Biochemist: The target is an HNH domain-containing protein from Gammaproteobacteria, possibly just one domain of it, and the binder is a nanobody.

Target sequence: MKLPDKPTRCQLCSRAGCELTKHHLFPRATHRSQSIRKQTSREQRVTSIAWLCRPCHSAIHRFISEKQMARHYHSVEQLRQHEEVIRFCQWIADKPPGFQPKF

Starting nanobody: QVQLVESGGGLVQAGGSLRLSCAASGFTISDKDAYWYRQAPGKEREWVAAISSSGSTTRYADSVKGRFTISRDNAKNTVYLQMNSLKPEDTAVYYCNVSRFPPRREPEDYWGQGTQVTVSA

Co-folded model of the target and the binder:
Amino acid sequence: MKLPDKPTRCQLCSRAGCELTKHHLFPRATHRSQSIRKQTSREQRVTSIAWLCRPCHSAIHRFISEKQMARHYHSVEQLRQHEEVIRFCQWIADKPPGFQPKF
Amino acid sequence: QVQLVESGGGLVQAGGSLRLSCAASGFTISDKDAYWYRQAPGKEREWVAAISSSGSTTRYADSVKGRFTISRDNAKNTVYLQMNSLKPEDTAVYYCNVSRFPPRREPEDYWGQGTQVTVSA
């Protein structure tokens, strides 16, 4: 299974020029969950990633538990529906890439 | 009354220097990151420099790197931009911004009204 190619923009905030990190949409700690295993394949769990800048990657882990990510926020589209993620992405939109805001 | 006020702008010849100040009153900046932006006539506002709340991390736009230095004095509730080797292309209104994204609360985002910098050839 091939992982998605690294894009040029963060998949949450859409800023260009950021260093991007891999986020596992099914956090590794949840891969042994019986309810998650019933709803997903191993290949889906290990290859479902989003490429996020560090501030966005840190933000989603601040706002959403790993259990809730695996259950309800396991795609970029679902992450974008979370109210705190929406507010964070609106706030960071005009911040310079490569600068790590404290929050 | 909450206020963020830039000062130190003016007219200067190319190659000269200016130091901008951005003073906050009615609130404390020590827990907020600080930024300088600028906007030239007919152009979109662009980011110039950033400094973390503690002052430990700074970043600069490529067009000013090596010439401008951002700093802060949290005890004086003030942010600075030292501008050296000024060029006519640096002519703009300079805006100070301080902001923070606190957990589970509205973002804090303060802007000054700007100070004009004009660099003559």

Where is the site?

Structural biologist: It spans a helical surface and the loop at the target's C-terminal end. The nanobody's CDR3 lies against the helices, while CDR1, CDR2 and some framework residues meet the loop. Numbering is sequential along each chain, not by an antibody scheme. All structures and outcomes here are computed, with no assay behind them. Each candidate puts substitutions into the best nanobody design so far, and they carry forward only if it ranks higher.

Biochemist: Is A34->S with G55->D an improvement or a regression over the starting design?

Structural biologist: A large predicted regression. Neither A34 in CDR1 nor G55 in CDR2 steadily touches the target, yet the candidate has no reliable binding pose. The contacts don't explain it.

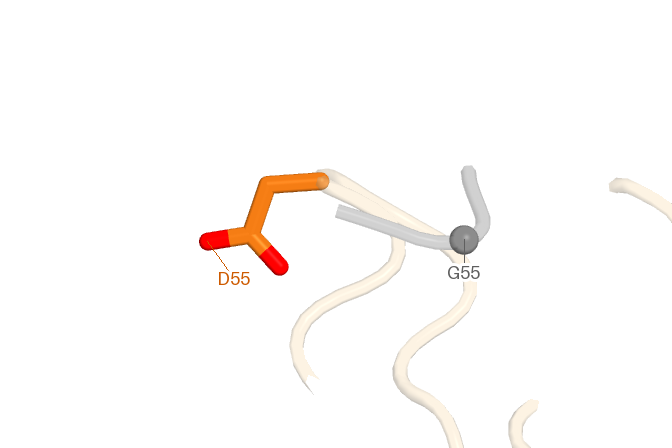
G55->D laid onto the earlier pose, with no target residue near enough to draw; close-ups show old side chains gray, new ones orange and target residues blue. Dashes in these pictures mark polar contacts in a single prediction; only those that persist from model to model count as bonds in the text.

Biochemist: Does P107->W help or hurt?

Structural biologist: It is predicted to hurt badly. P107 in CDR3 rests against the target's W91, and with tryptophan there the nanobody cannot be placed with confidence. This version of the loop may need proline's rigidity or small size.

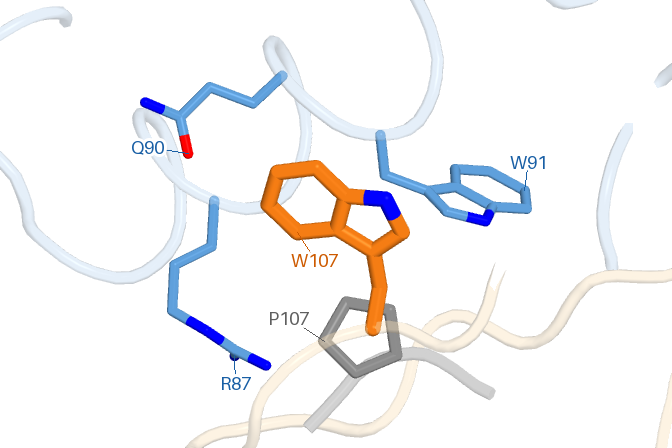
P107->W beside target R87, Q90 and W91.

Biochemist: Does binding rise after S99->T?

Structural biologist: No, predicted binding falls sharply. S99 in CDR3 hydrogen-bonds to the target's K95. Threonine keeps a hydroxyl, but no dependable pose emerges, so its extra methyl may be hard to accommodate.

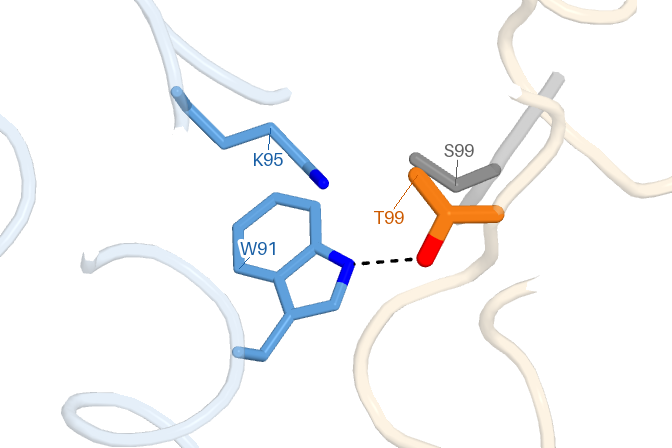
S99->T with target W91 and K95.

Biochemist: Would you rate R104->H positive, negative or null for affinity?

Structural biologist: Null, most likely, by the prediction. R104 in CDR3 only grazes the target's E84. Histidine packs against that glutamate and hydrogen-bonds to it through both backbone and side chain, while the nanobody's P103 picks up the target's F103. The extra contacts bring no clear gain, so the starting design stays.

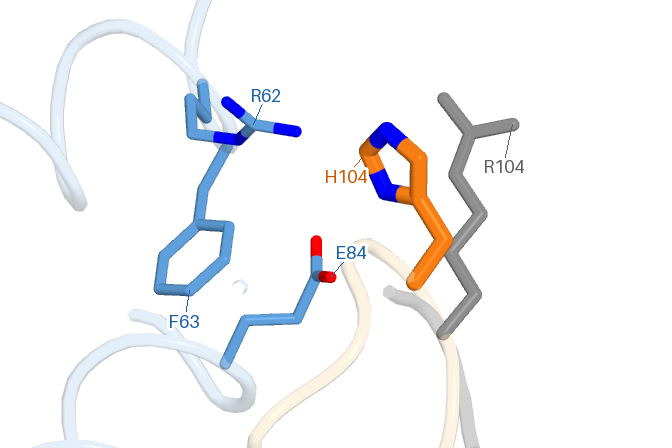
R104->H near target R62, F63 and E84.

Biochemist: Is complex formation favoured or disfavoured by Y35->E with D109->Q?

Structural biologist: Strongly disfavoured in the model, which finds no convincing pose. Y35 in CDR1 lies against the target's K95, P96 and F99, and D109 in CDR3 forms a salt bridge with that same lysine. Both the aromatic ring and the bridging aspartate go, and either loss could matter.

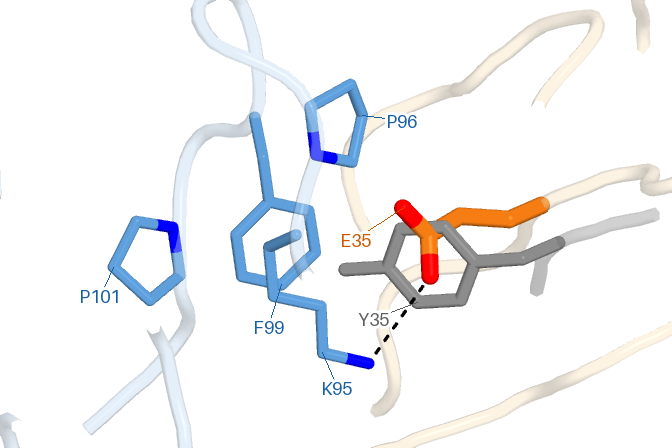
Y35->E among target K95, P96, F99 and P101.

Biochemist: Will the target be bound less tightly after Y35->T?

Structural biologist: Yes, less tightly, as predicted. Of tyrosine's three partners, threonine reaches only the target's P96. The nanobody's A50 and R59 also lose their packing on target F99, although its W47 gains target P97. A short side chain apparently cannot cover this stretch of loop.

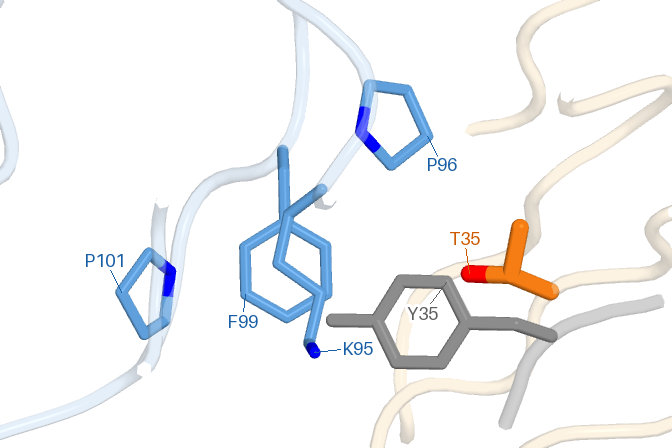
Y35->T facing target K95, P96, F99 and P101.

Biochemist: Is S54->K with S99->D a step forward or back?

Structural biologist: A long step back in the prediction, with no trustworthy pose. S54 in CDR2 has no steady partner, while S99 hydrogen-bonds to the target's K95. Aspartate might seem a good match for lysine, but this pair fails, and the two effects cannot be separated.

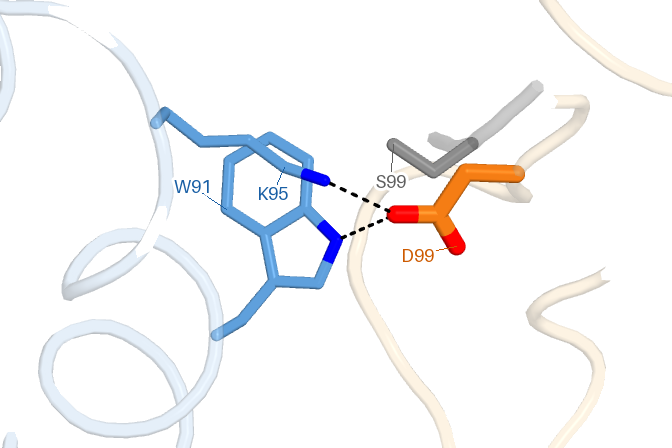
S99->D beside target W91 and K95.

Biochemist: Does F101->W with R104->L help or hurt?

Structural biologist: It hurts predicted binding. F101 in CDR3 nestles among the target's F63, R87, F88 and W91, a largely aromatic patch. Tryptophan keeps all four and adds target F103, while L104 loses arginine's faint touch on target E84. The larger ring may fit less comfortably, but the leucine could also be responsible.

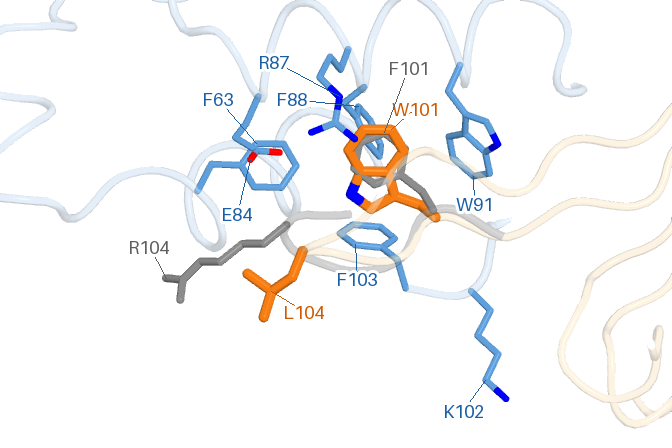
F101->W and R104->L with target F63, E84, R87, F88, W91, K102 and F103.

Biochemist: Does binding rise with D33->N and P103->Y?

Structural biologist: No, it is predicted to fall steeply, and the pose becomes uncertain. D33 in CDR1 packs against the target's F99 and hydrogen-bonds to the backbone of its K102. P103 in CDR3 just brushes target R62. Losing the charge or swapping a rigid proline for a bulky ring could each be the cause.

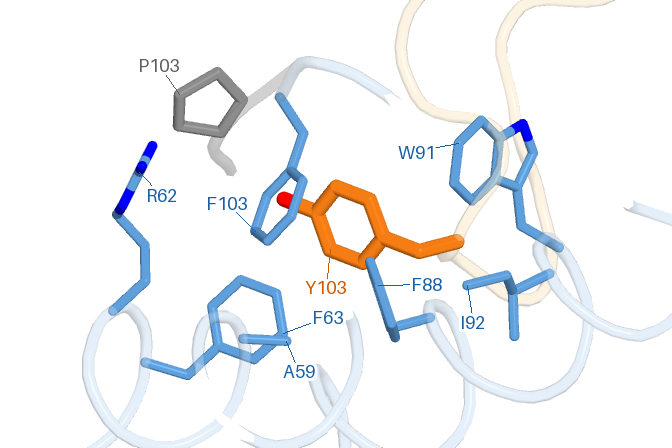
P103->Y laid onto the earlier pose, near target R62, F63, F88, W91 and F103.

Biochemist: How does Y35->F rate for affinity?

Structural biologist: Most likely very negative, since the prediction yields no reliable pose. Phenylalanine keeps the ring that meets the target's K95, P96 and F99, dropping only the hydroxyl. The contacts show no hydrogen bond for that hydroxyl, so they don't explain why this fares worse than threonine.

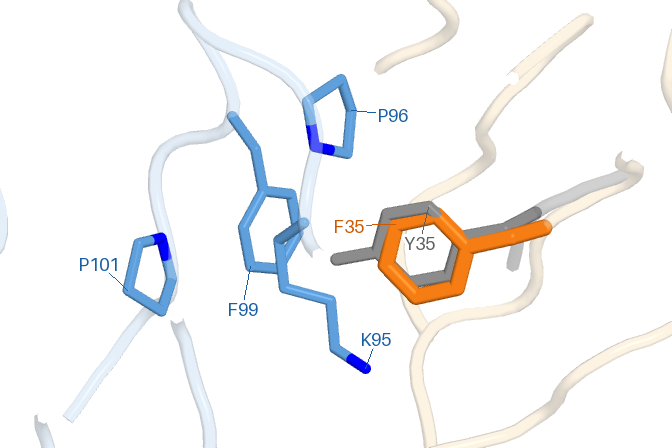
Y35->F with target K95, P96, F99 and P101.

Biochemist: Do Y35->W and R105->H favour or disfavour the complex?

Structural biologist: They heavily disfavour it in the model, leaving no settled pose. Tryptophan puts a larger ring where Y35 meets the target's loop, and histidine replaces a CDR3 residue whose backbone hydrogen-bonds to target R87. Neither is isolated, but every candidate replacing Y35 has now ranked lower.

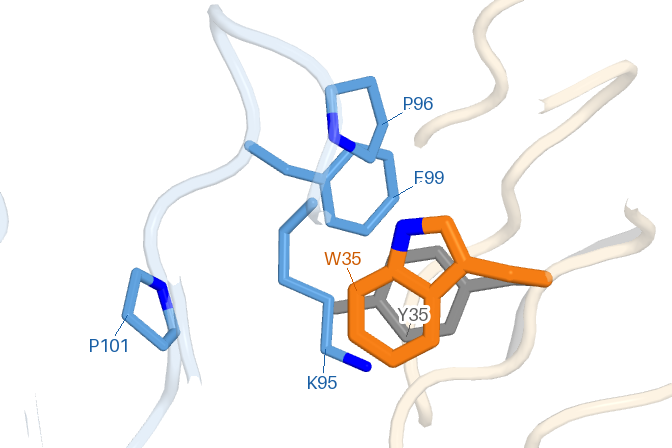
Y35->W against target K95, P96, F99 and P101.

Biochemist: Is the target held less tightly after F101->Y with R104->G?

Structural biologist: No, more tightly, according to the prediction. Y101 keeps phenylalanine's four partners, adds the target's F103 and makes a backbone-to-backbone hydrogen bond with target K102. G104 gives up the slight touch on target E84, and the nanobody's P107 gains packing on target R87. Glycine may let CDR3 settle differently, though the credit belongs to the pair. Both carry forward into the best design so far.

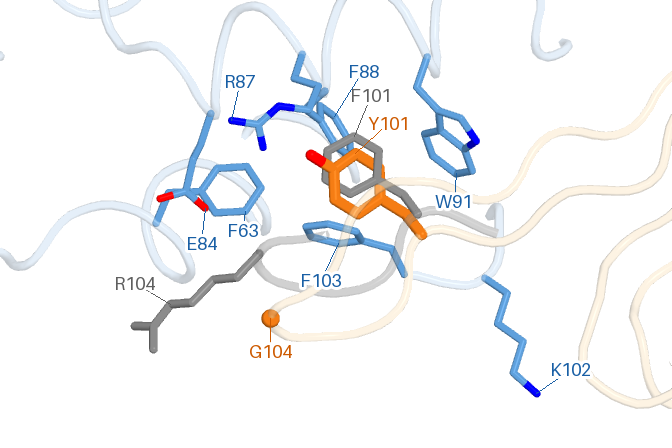
F101->Y and R104->G with target F63, E84, R87, F88, W91, K102 and F103.

Biochemist: Is P102->F an improvement or a regression on that design?

Structural biologist: A predicted improvement, and it carries forward. This CDR3 position hardly touches the target either way, skimming R62 as proline and E84 as phenylalanine. Elsewhere, the nanobody's N97 gains a hydrogen bond to target K95, and its S99 gains one to target W91. Against that, its E106 loses a salt bridge with target R87, and its R100 approaches the like-charged target K102. I infer that the benefit comes from reshaping the loop.

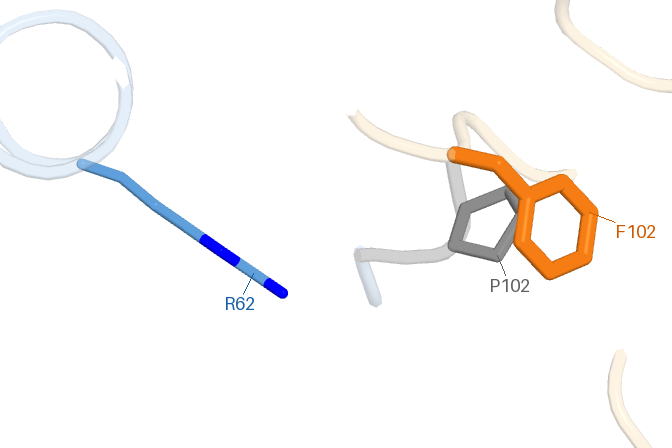
P102->F near target R62.

Biochemist: Does A50->Y with D109->Q help or hurt?

Structural biologist: It hurts considerably in the prediction. Position 50 in CDR2 still packs on the target's F99, but the nanobody's D33 and R59 lose that ring, and D33 also loses its bond to the target's K102 backbone. Q109 turns the salt bridge with target K95 into a plain hydrogen bond. Crowding by tyrosine and the lost charge are both plausible causes.

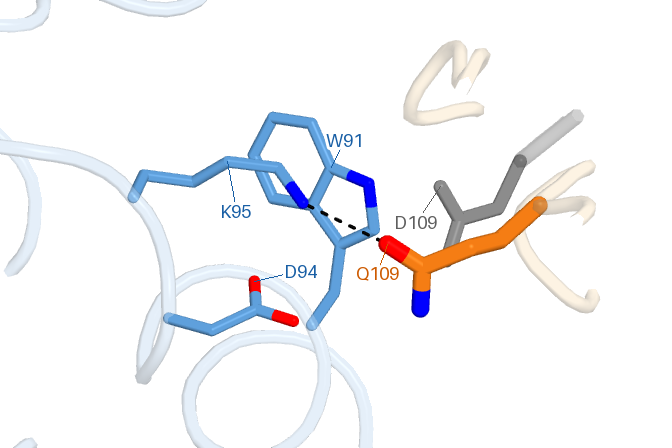
D109->Q beside target W91, D94 and K95.

Biochemist: Does binding rise after A50->S with Y101->Q?

Structural biologist: No, predicted binding drops sharply, with no credible pose. A50 touches the target's F99. Y101 fills the aromatic patch and, in the best design so far, also hydrogen-bonds to target E84. Both substitutions put polar groups against hydrophobic surfaces. I suspect the lost ring, but cannot separate the two.

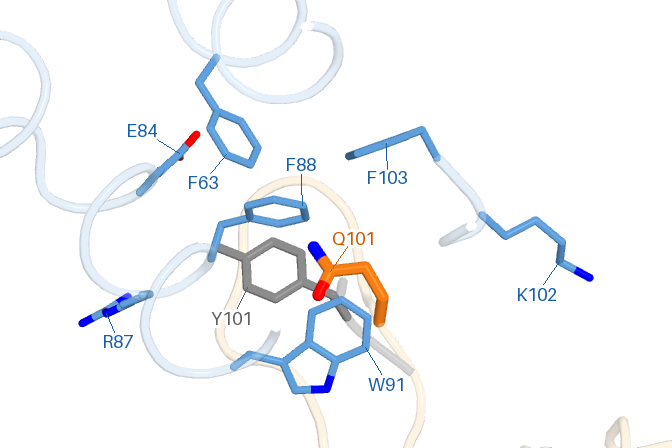
Y101->Q among target F63, E84, R87, F88, W91, K102 and F103.

Biochemist: Is Y101->F with G104->R positive, negative or null?

Structural biologist: Probably null for predicted affinity, so neither is kept. F101 retains the aromatic patch but loses its contacts with target E84, which the backbone at 104 bonds to as either glycine or arginine. The nanobody's F102 gains a backbone hydrogen bond to target R87, while its P107 slips off that residue. With F102 present, undoing the earlier pair makes little difference.

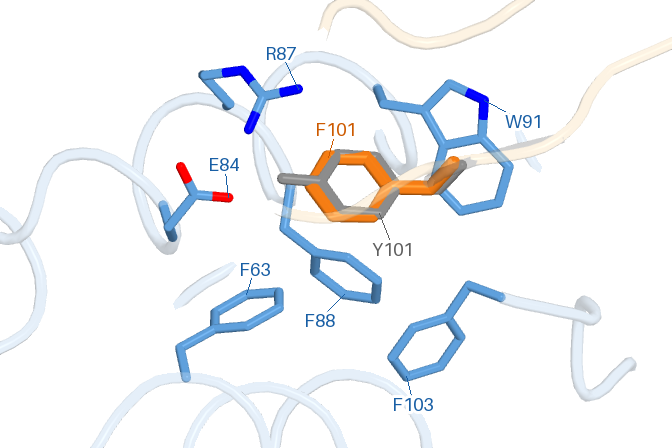
Y101->F with target F63, E84, R87, F88, W91 and F103.

Biochemist: Is complex formation favoured or disfavoured by Y101->F with P107->W?

Structural biologist: Favoured in the model, and both carry forward. F101 again keeps the patch and releases target E84. W107 holds proline's contacts with target R87 and W91 and extends to Q90, though the nanobody's N97 loses its bond to target K95. The broad ring plausibly covers more helix, but it isn't isolated here. P107->W alone did very poorly in the starting design, so its effect seems to depend on the surrounding loop.

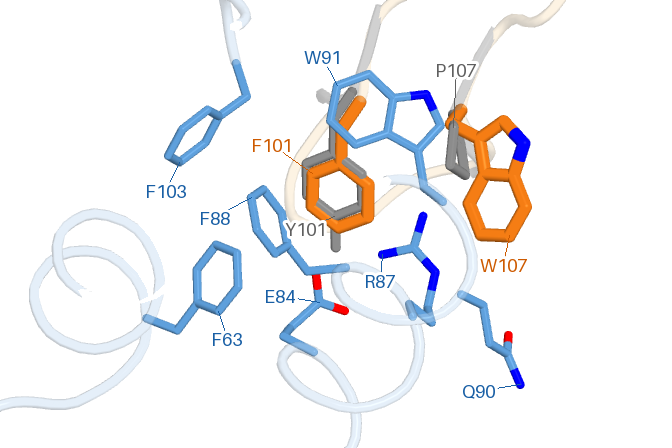
Y101->F and P107->W with target F63, E84, R87, F88, Q90, W91 and F103.

Biochemist: Will the target be bound less tightly after S99->T with F101->I?

Structural biologist: Yes, much less tightly, by the prediction. T99 packs on the target's W91 instead of hydrogen-bonding to it. I101 stays in the patch and gains the target's P101 and a backbone bond with its K102, but loses its R87. Among other shifts, the nanobody's Y37 trades the backbone of target D94 for target K95. Either substitution could be costly, and S99->T already fared badly alone.

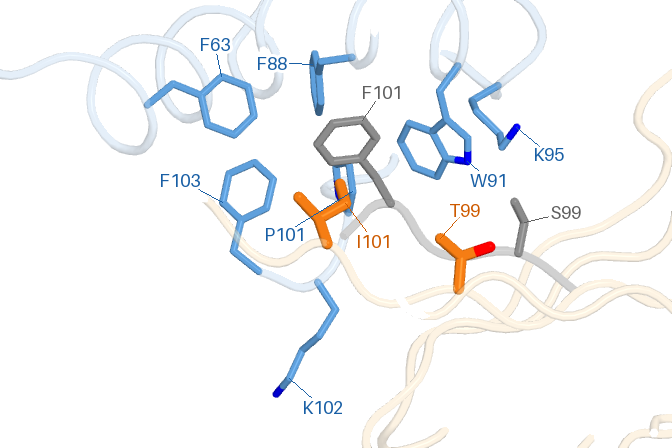
F101->I and S99->T with target F63, F88, W91, K95, P101, K102 and F103.

Biochemist: Is A50->G with T57->S an improvement or a regression?

Structural biologist: A large predicted regression. Both trim CDR2 beside the target's F99. G50 scarcely reaches the ring that alanine packed against, and position 57 only grazes it, before and after. The nanobody's S52 gains contact with F99, but its D33 loses both that ring and the bond to target K102. Less support around F99 may loosen this side of the interface.

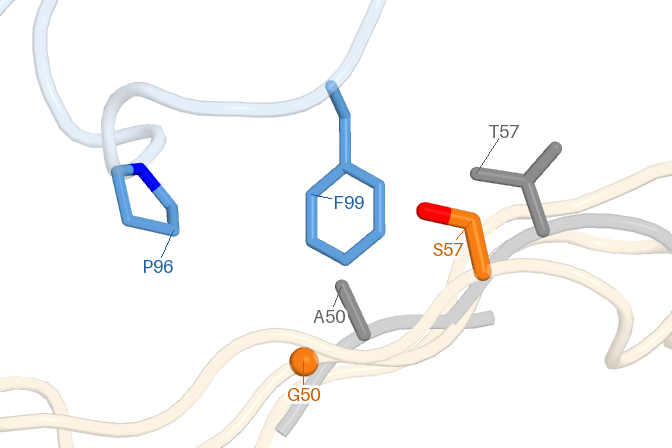
A50->G and T57->S near target P96 and F99.

Biochemist: Which design is best overall?

Structural biologist: The one carrying P102->F, R104->G and P107->W, with position 101 back at phenylalanine. It ranks far above the start in predicted binding, and its modelled interface is confident.

Final nanobody: QVQLVESGGGLVQAGGSLRLSCAASGFTISDKDAYWYRQAPGKEREWVAAISSSGSTTRYADSVKGRFTISRDNAKNTVYLQMNSLKPEDTAVYYCNVSRFFPGREWEDYWGQGTQVTVSA

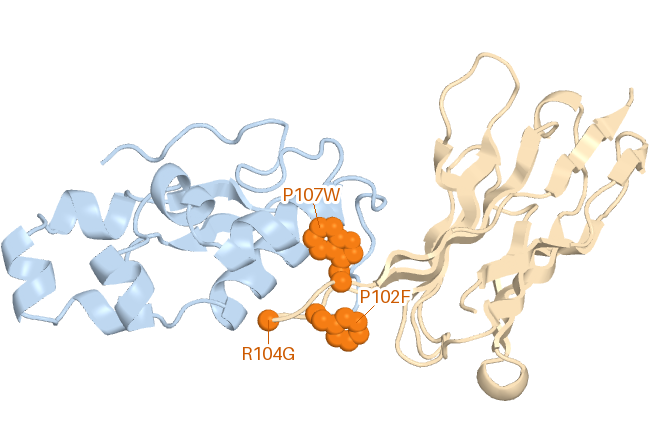
The whole final complex, with the target pale blue, the nanobody pale orange and side chains that differ from the start as orange spheres.

Biochemist: So what does this target want from a binder?

Structural biologist: On the helical side, the predictions favor phenylalanine or tyrosine at nanobody position 101, set among the target's F63, R87, F88, W91 and F103. They favor replacing P102 with phenylalanine and, with F102 and G104 in place, a tryptophan at 107 across target R87, Q90 and W91. Position 104 is more forgiving, and bonds to target E84 through its backbone.

Along the target's loop, they favor keeping the nanobody's Y35 against K95, P96 and F99, and its small A50 beside F99. The nanobody's D33, Y37 and R59 hydrogen-bond to that loop's backbone, its D109 supplies a negative charge for target K95, and its S99 offers a small hydroxyl to target W91.

They argue against replacing Y35 or S99, even conservatively. Less firmly, because these substitutions came in pairs, they argue against changing A50, neutralising D33 or D109, or putting tryptophan or a non-aromatic residue at 101.